Scientist: The target is NirD, the small subunit of nitrite reductase from Silvimonas: MKQFQKICALHEIPSQGARVVNTDRQSQAIALFRTADDKVYALDDHCPHKGGALSHGLVFGGAVACPLHNFKVDLATGGAMAPEQGQVPCHTVEVRDGEVWLAVS

The starting binder is a nanobody: QVQLVESGGGLVQAGASLRLSCAASGSLFYFVGDSMGWYRQAPGKQRELVAAITLANDKPNYADSVKGRFTISRDRAKNMVYLQMNSLKPEDTAVYYCNFREERDSGSEDSWGQGTQVTVSS

Predicted starting complex, target first:
Amino acid sequence: MKQFQKICALHEIPSQGARVVNTDRQSQAIALFRTADDKVYALDDHCPHKGGALSHGLVFGGAVACPLHNFKVDLATGGAMAPEQGQVPCHTVEVRDGEVWLAVS
Amino acid sequence: QVQLVESGGGLVQAGASLRLSCAASGSLFYFVGDSMGWYRQAPGKQRELVAAITLANDKPNYADSVKGRFTISRDRAKNMVYLQMNSLKPEDTAVYYCNFREERDSGSEDSWGQGTQVTVSS
């Protein structure tokens, strides 16, 4: 059974945007992406191409694109979308009754 | 929810030192503005802030009554927060609670430990 921590209300993450959460257990912050249909995805806040902050990208459909290089990452898998290659670690996140819960381990 | 476990309380004589520890269960996630700290409650009194540390920049804040005697610190790798209490006085006698305070758009939310008793005899 995974343990979860309540992070914030869903409305505190911008629609088609992101909010960054920190943890001292890893050096990389975690971006919480909210899609237009109010699903939430949690990925390391790191663009696989040049290492910038993925949270600054454009969220559209089920993906996020780095604004500097238009490098696209699939939010559900963390994988770069063709023709790009790369992988971003994903974290388990759930939306429960309008609240966002992130797995602690 | 985040679970907070205090330790290090006890019975000591005036002038002694104690170090309180607070462990958070699992990974502790936080936003800018979030803090951890210590509150205390003596019999017949309201719970009051003792010390807090902002998690993003480790900036401490102390109640006037403990400045110069108490030091808050944390070990990021171990997810621990400490309160070093020096030059203890009988008026420091209280139950000490670890706190995690989340600053949200809708206001602050608090998580509390179960408390650890500190008793300072004259």
């Amino acid at each position: 059974m995974k343990q979860f921590q309540k992070i914030c209300a869903l409305h505190e993450i911008p629609s088609q945007g992101a909010r960054v959460v920190n943890t001292d257990r890893q050096s990389q912050a975690i971006a919480l992406f909210r899609t237009a249909d109010d699903k939430v995805y949690a990925l390391d806040d790191h663009c696989p191409h040049k290492g910038g902050a993925l949270s600054h990208g454009l969220v559209f459909g089920g993906a996020v694109a780095c604004p500097l290089h238009n490098f696209k990452v699939d939010l559900a898998t963390g994988g770069a979308m063709a023709p790009e290659q790369g992988q971003v670690p994903c974290h388990t996140v759930e939306v429960r009754d309008g609240e966002v819960w992130l797995a602690v381990s | 929810q985040v679970q907070l476990v205090e330790s290090g309380g006890g019975l000591v004589q005036a002038g002694a030192s104690l170090r309180l520890s607070c462990a958070a269960s699992g990974s502790l996630f936080y936003f800018v503005g979030d803090s951890m700290g210590w509150y205390r409650q003596a019999p017949g009194k309201q719970r009051e802030l003792v010390a807090a540390i902002t998690l993003a920049n480790d900036k401490p804040n102390y109640a006037d009554s403990v400045k110069g005697r108490f030091t808050i610190s944390r070990d990021r790798a171990k997810n621990m927060v400490y309160l070093q209490m020096n030059s203890l006085k009988p008026e420091d006698t209280a139950v000490y609670y670890c706190n995690f305070r989340e600053e949200r758009d809708s206001g602050s939310e608090d998580s509390w430990g179960q408390g650890t008793q500190v008793t300072v005899s004259s």

Where do they meet?

Colleague: Mainly on the target's strands around Q5 to C8 and R19 to V21, the N22 to R25 loop, and V104. The nanobody's CDR1 lies across this patch, and CDR3 reaches toward target E12. Numbering is sequential along each chain, with no antibody scheme. All structures and binding changes here are computed, and none is confirmed by measurement.

Scientist: In CDR1, binder F31 rests against target I7, C8, R19, V20 and V21. Does F31W improve binding?

Colleague: No, predicted binding worsens. Tryptophan touches the same residues, but binder F29 loses contact with target V21, so the larger ring may crowd its neighbor.

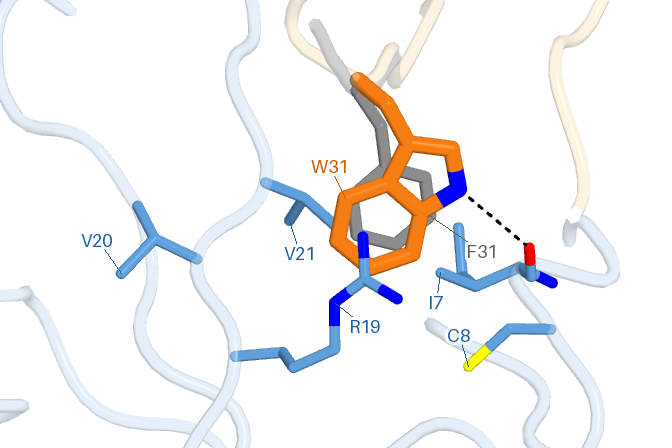
F31W beside target I7, C8 and R19 to V21, with the old side chain gray, the new one orange and the target blue. These views use one predicted model apiece and draw its polar contacts as dashes; the text follows the consensus of the predictions, so the two can differ.

Scientist: Binder S27 hydrogen-bonds to target T23 and lies against target V104, pairing with its backbone. Is S27N a gain or a loss?

Colleague: A predicted gain, so it becomes the baseline. Asparagine hydrogen-bonds to the V104 backbone and also touches target R25. Its longer reach probably helps.

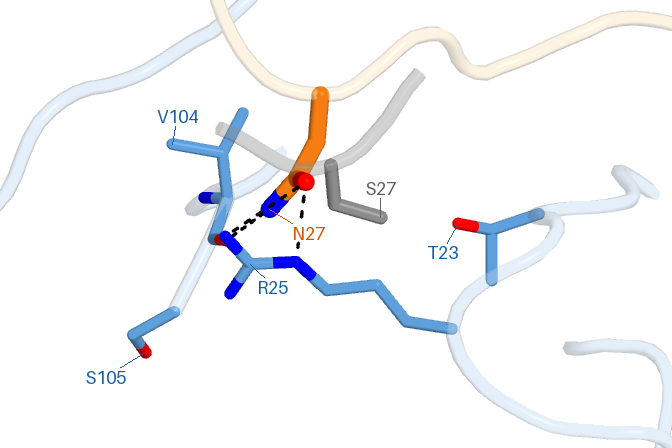
S27N with target T23, R25 and V104.

Scientist: The next round combines F31Q with E102Q in CDR3, where the glutamate only grazes target I7. Is the pair likely to be harmful?

Colleague: No, it is predicted to help, and both replacements enter the baseline. Q31 hydrogen-bonds to target R19 and touches V21, while Q102 bonds to the target's K6 backbone. An amide can donate hydrogen bonds where a carboxylate cannot, but neither replacement can be credited alone.

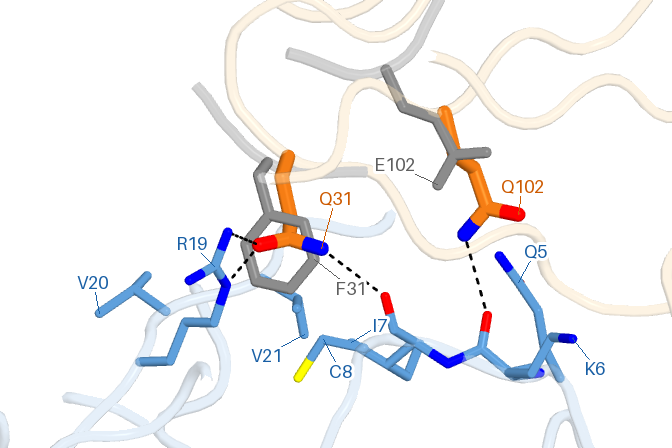
F31Q and E102Q with target K6, I7, R19 and V21.

Scientist: Binder R104, in CDR3, forms salt bridges with target E12 and E99, touches C8 and sits near the like-charged K6. Does R104W enhance binding?

Colleague: No, it reduces modelled binding. Tryptophan lies against target K6, I7, C8 and E12, but that packing apparently cannot make up for arginine's polar interactions.

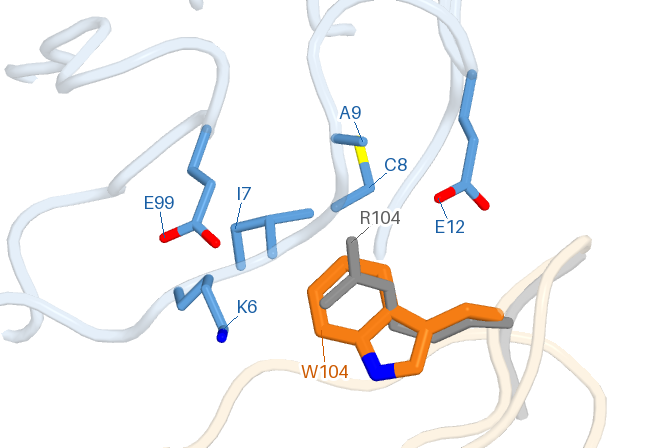
R104W with target K6 to A9, E12 and E99.

Scientist: Now N27S with F29L. Binder N27 touches target R25 and V104. Binder F29 nestles among target Q5, I7, V21, T23, I30, L102, A103 and V104, its backbone bonded to Q5. Is affinity left intact?

Colleague: No, predicted affinity drops sharply. The pose shifts: L29 moves to target C8 and R19, S27 bonds to Q5, and binder L28 and Y30 lose their hold on target T23. Leucine may fill the aromatic ring's site poorly, though the round also undoes a helpful replacement.

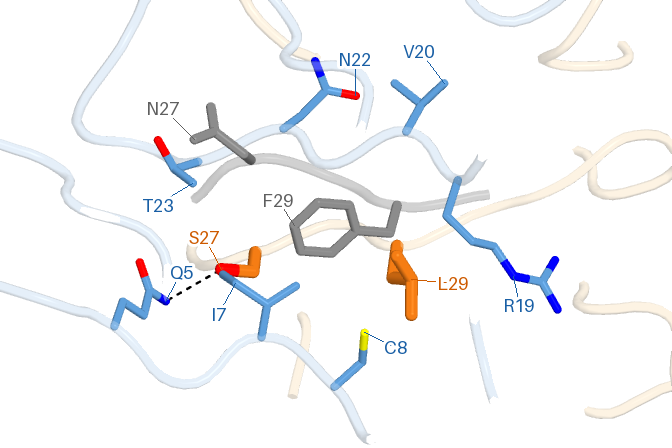
F29L and N27S, with the old binder laid onto the new pose, near target Q5, C8, R19 and T23.

Scientist: What about R104V with D105H? Binder D105 touches target E12 and bonds to it through the backbone, despite their like charges. Harmful or helpful?

Colleague: Harmful, by prediction. H105 keeps those contacts without the acidic charge, but the binder's new valine hardly reaches E12. Losing arginine plausibly outweighs any relief, although the two effects aren't separated.

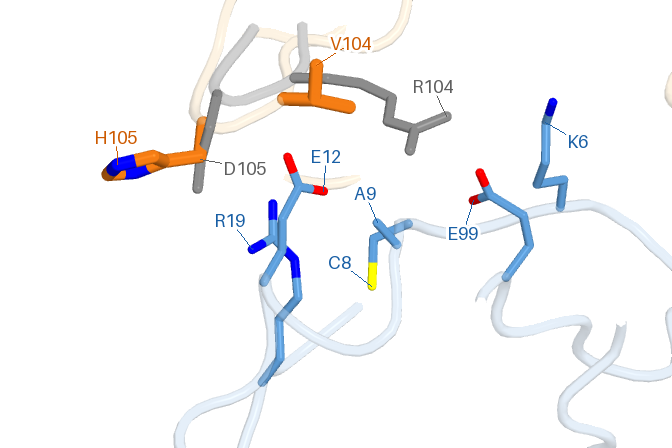
R104V and D105H with target C8, E12 and E99.

Scientist: Binder S106, also in CDR3, only brushes target E12. Does S106L improve binding?

Colleague: No, it's roughly neutral in the prediction, and the baseline stays. Leucine finds no lasting contact, so its hydrophobic surface probably goes unused.

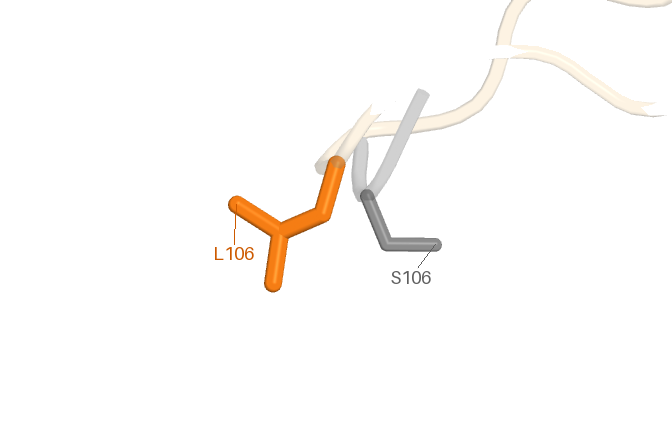
S106L, with no target residue close enough to draw.

Scientist: This round pairs G26T, at a CDR1 position with no steady contact, with R104Q at the salt-bridging arginine. Gain or loss?

Colleague: Seemingly neither; a computed wash, and neither is kept. T26 touches target V104, and binder Q104 hydrogen-bonds to the target's I7 backbone. Neutral hydrogen bonding may stand in for the salt bridges, or T26 may offset a loss.

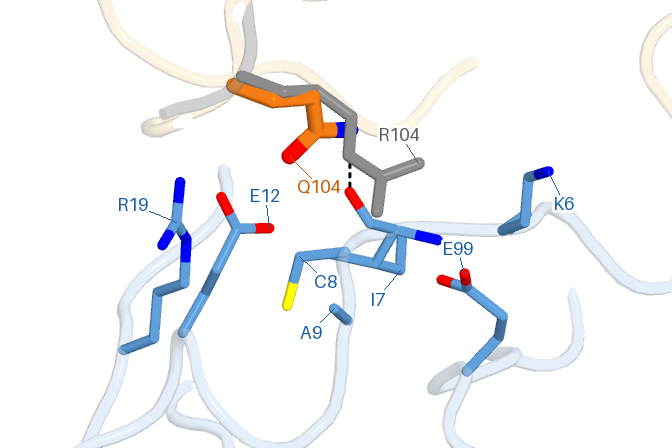
R104Q with target I7, C8, E12 and E99.

Scientist: Is F29S, replacing the ring set among target I7, V21, I30 and L102, likely to be harmful?

Colleague: Yes, the predicted loss is large, and no reliable pose emerges. Serine is small and polar, so it presumably leaves that hydrophobic site unfilled.

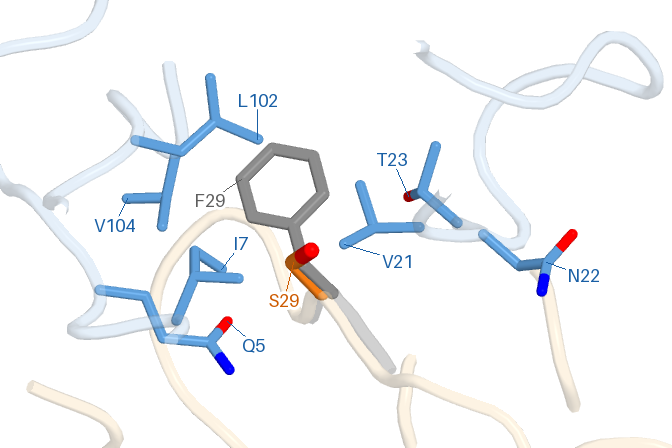
F29S laid onto the earlier pose, with target I7, V21, L102 and V104.

Scientist: Binder F100, in CDR3, makes only glancing contact with target Q5. Does F100T enhance binding?

Colleague: No, it greatly reduces predicted binding. Threonine has no steady target contact, and binder Q102 loses its bond to the target's K6 backbone. The ring's own contact hardly explains so large a change; perhaps it supports the loop's shape.

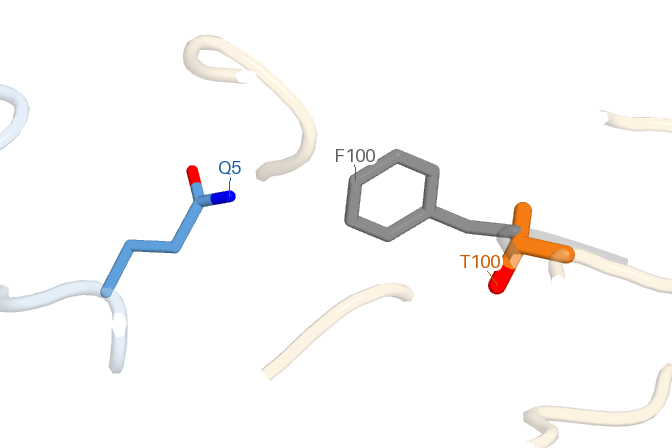
F100T near target Q5.

Scientist: Does F100P, at that same position by target Q5, leave affinity intact?

Colleague: No, expected affinity falls steeply, and the binder cannot be placed with confidence. Proline removes the ring and constrains the backbone, which could also disturb CDR3.

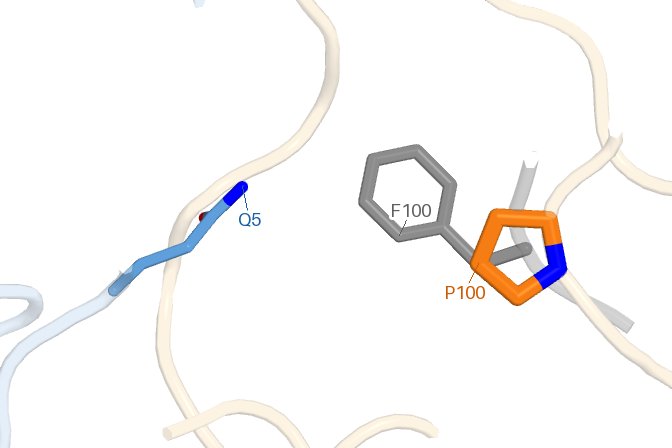
F100P laid onto the earlier pose, near target Q5.

Scientist: In CDR1, binder Y30 lies along target N22, T23 and D24, pairing backbones with N22 and hydrogen-bonding to D24. Is Y30R harmful or helpful?

Colleague: Very harmful, as modelled, with no trustworthy pose. Arginine might seem suited to D24, but binder framework residues R74 and R76 already form salt bridges there. Tyrosine's flat ring probably fits this loop better.

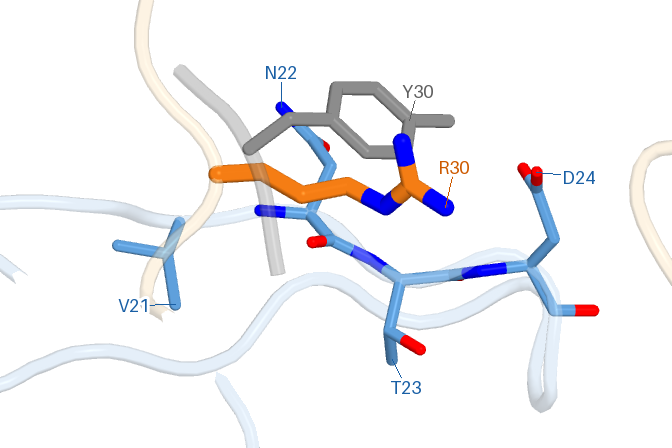
Y30R laid onto the earlier pose, with target V21 to D24.

Scientist: Does F29P with S106R improve binding? One replaces the ring beside target I7 and V21, the other the serine skimming E12.

Colleague: No, predicted binding is far worse, and the pose is unresolved. Proline lacks both the ring and a backbone NH, making it the likelier cause given F29S, but S106R isn't tested alone.

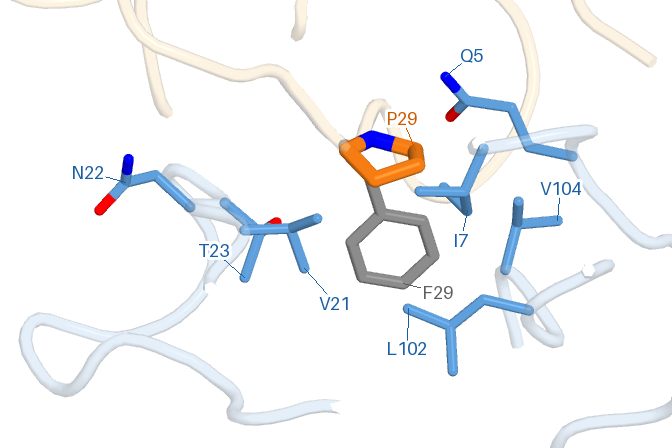
F29P laid onto the earlier pose, with target Q5, I7, V21 and L102.

Scientist: Y30V with F100R replaces the rings by target D24 and Q5. Gain or loss?

Colleague: A large predicted loss, without a dependable pose. Other replacements at each position do badly alone, so either missing ring could be responsible.

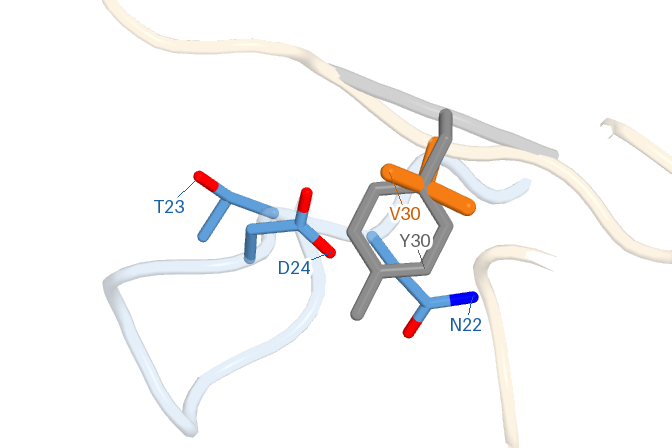
Y30V with target N22, T23 and D24.

Scientist: Is S106N, at the edge of target E12, likely to be harmful?

Colleague: No, likely neutral on these predictions, and it isn't kept. Like leucine, asparagine makes no persistent contact, suggesting this side chain lies outside the interface.

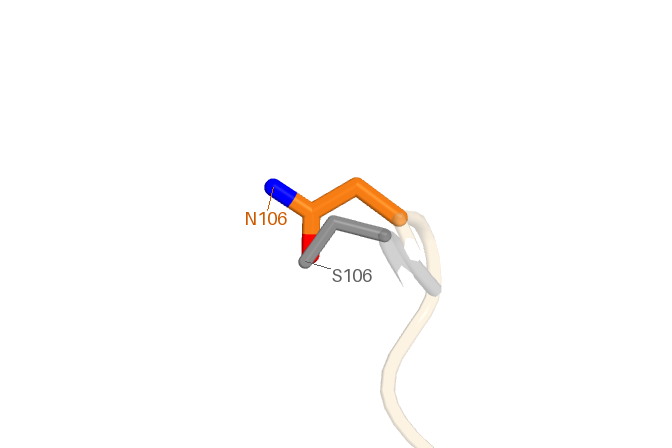
S106N, with no target residue near enough to show.

Scientist: R104K changes the binder residue bridging to target E12 and E99. Does it enhance binding?

Colleague: No, it reduces computed binding. Lysine keeps the charge but only skims target K6, I7, C8 and E12. Arginine's broad hydrogen-bonding head seems to offer something that charge alone doesn't.

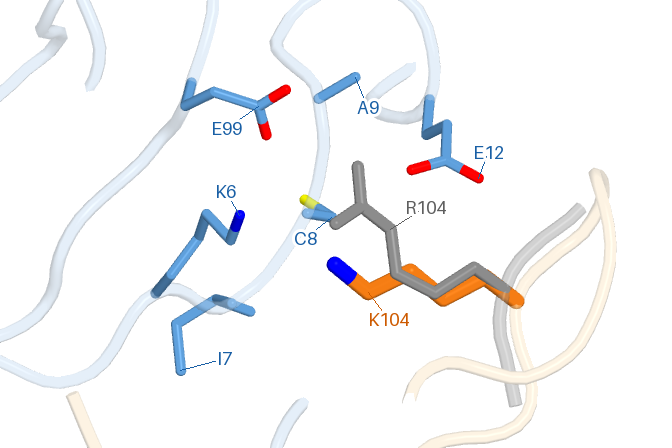
R104K with target K6, I7, C8, E12 and E99.

Scientist: Binder Q31 hydrogen-bonds to target R19 and touches V21. Does Q31M leave affinity intact?

Colleague: Predicted affinity actually increases, and this becomes the baseline. Methionine settles against target I7, C8 and R19. Binder R104 gives up its salt bridges and bonds to the target's I7 backbone. A slim, flexible, nonpolar chain probably covers this patch without the crowding of a ring.

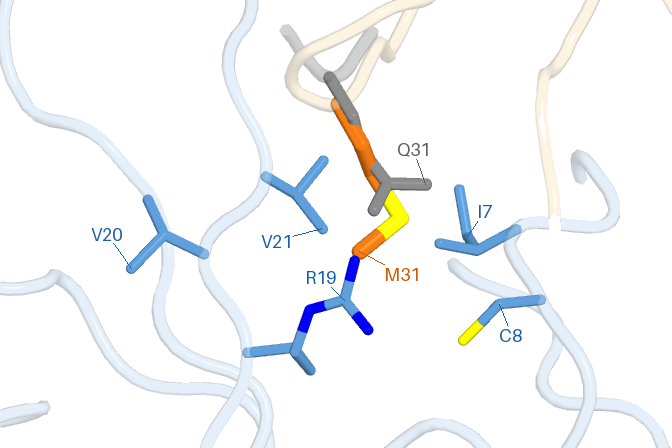
Q31M with target I7, C8 and R19 to V21.

Scientist: Which design is best overall?

Colleague: That one, carrying S27N, F31M and E102Q relative to the start: QVQLVESGGGLVQAGASLRLSCAASGNLFYMVGDSMGWYRQAPGKQRELVAAITLANDKPNYADSVKGRFTISRDRAKNMVYLQMNSLKPEDTAVYYCNFRQERDSGSEDSWGQGTQVTVSS

It is predicted to bind far better than the starting nanobody, and its modelled interface is confident.

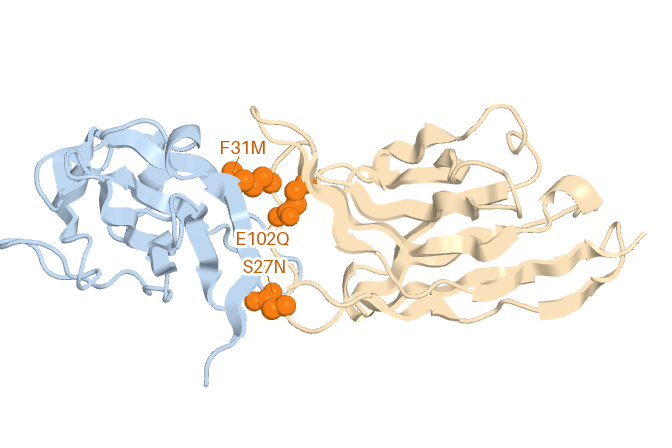
The final complex, with the target pale blue, the binder pale orange and side chains that differ from the start as orange spheres.

Scientist: So what does this target want from a binder?

Colleague: The predictions favor an interface carried by CDR1: phenylalanine at binder position 29 among target I7, V21, I30 and L102, and tyrosine at 30 along the N22 to D24 loop. Beside them, they favor asparagine at 27 and flexible methionine at 31. Framework R74 and R76 pair with target D24, though neither is varied here.

In CDR3, they favor keeping F100, perhaps as structural support, and hydrogen-bonding side chains that reach the target's K6 and I7 backbone. Those are Q102, adopted only as part of a pair, and R104, whose salt bridges appear dispensable. Position 106 tolerates leucine or asparagine without benefit.

They argue against giving up the rings at 29, 30 or 100, enlarging 31 to tryptophan, or trading R104 for lysine or a hydrophobic residue.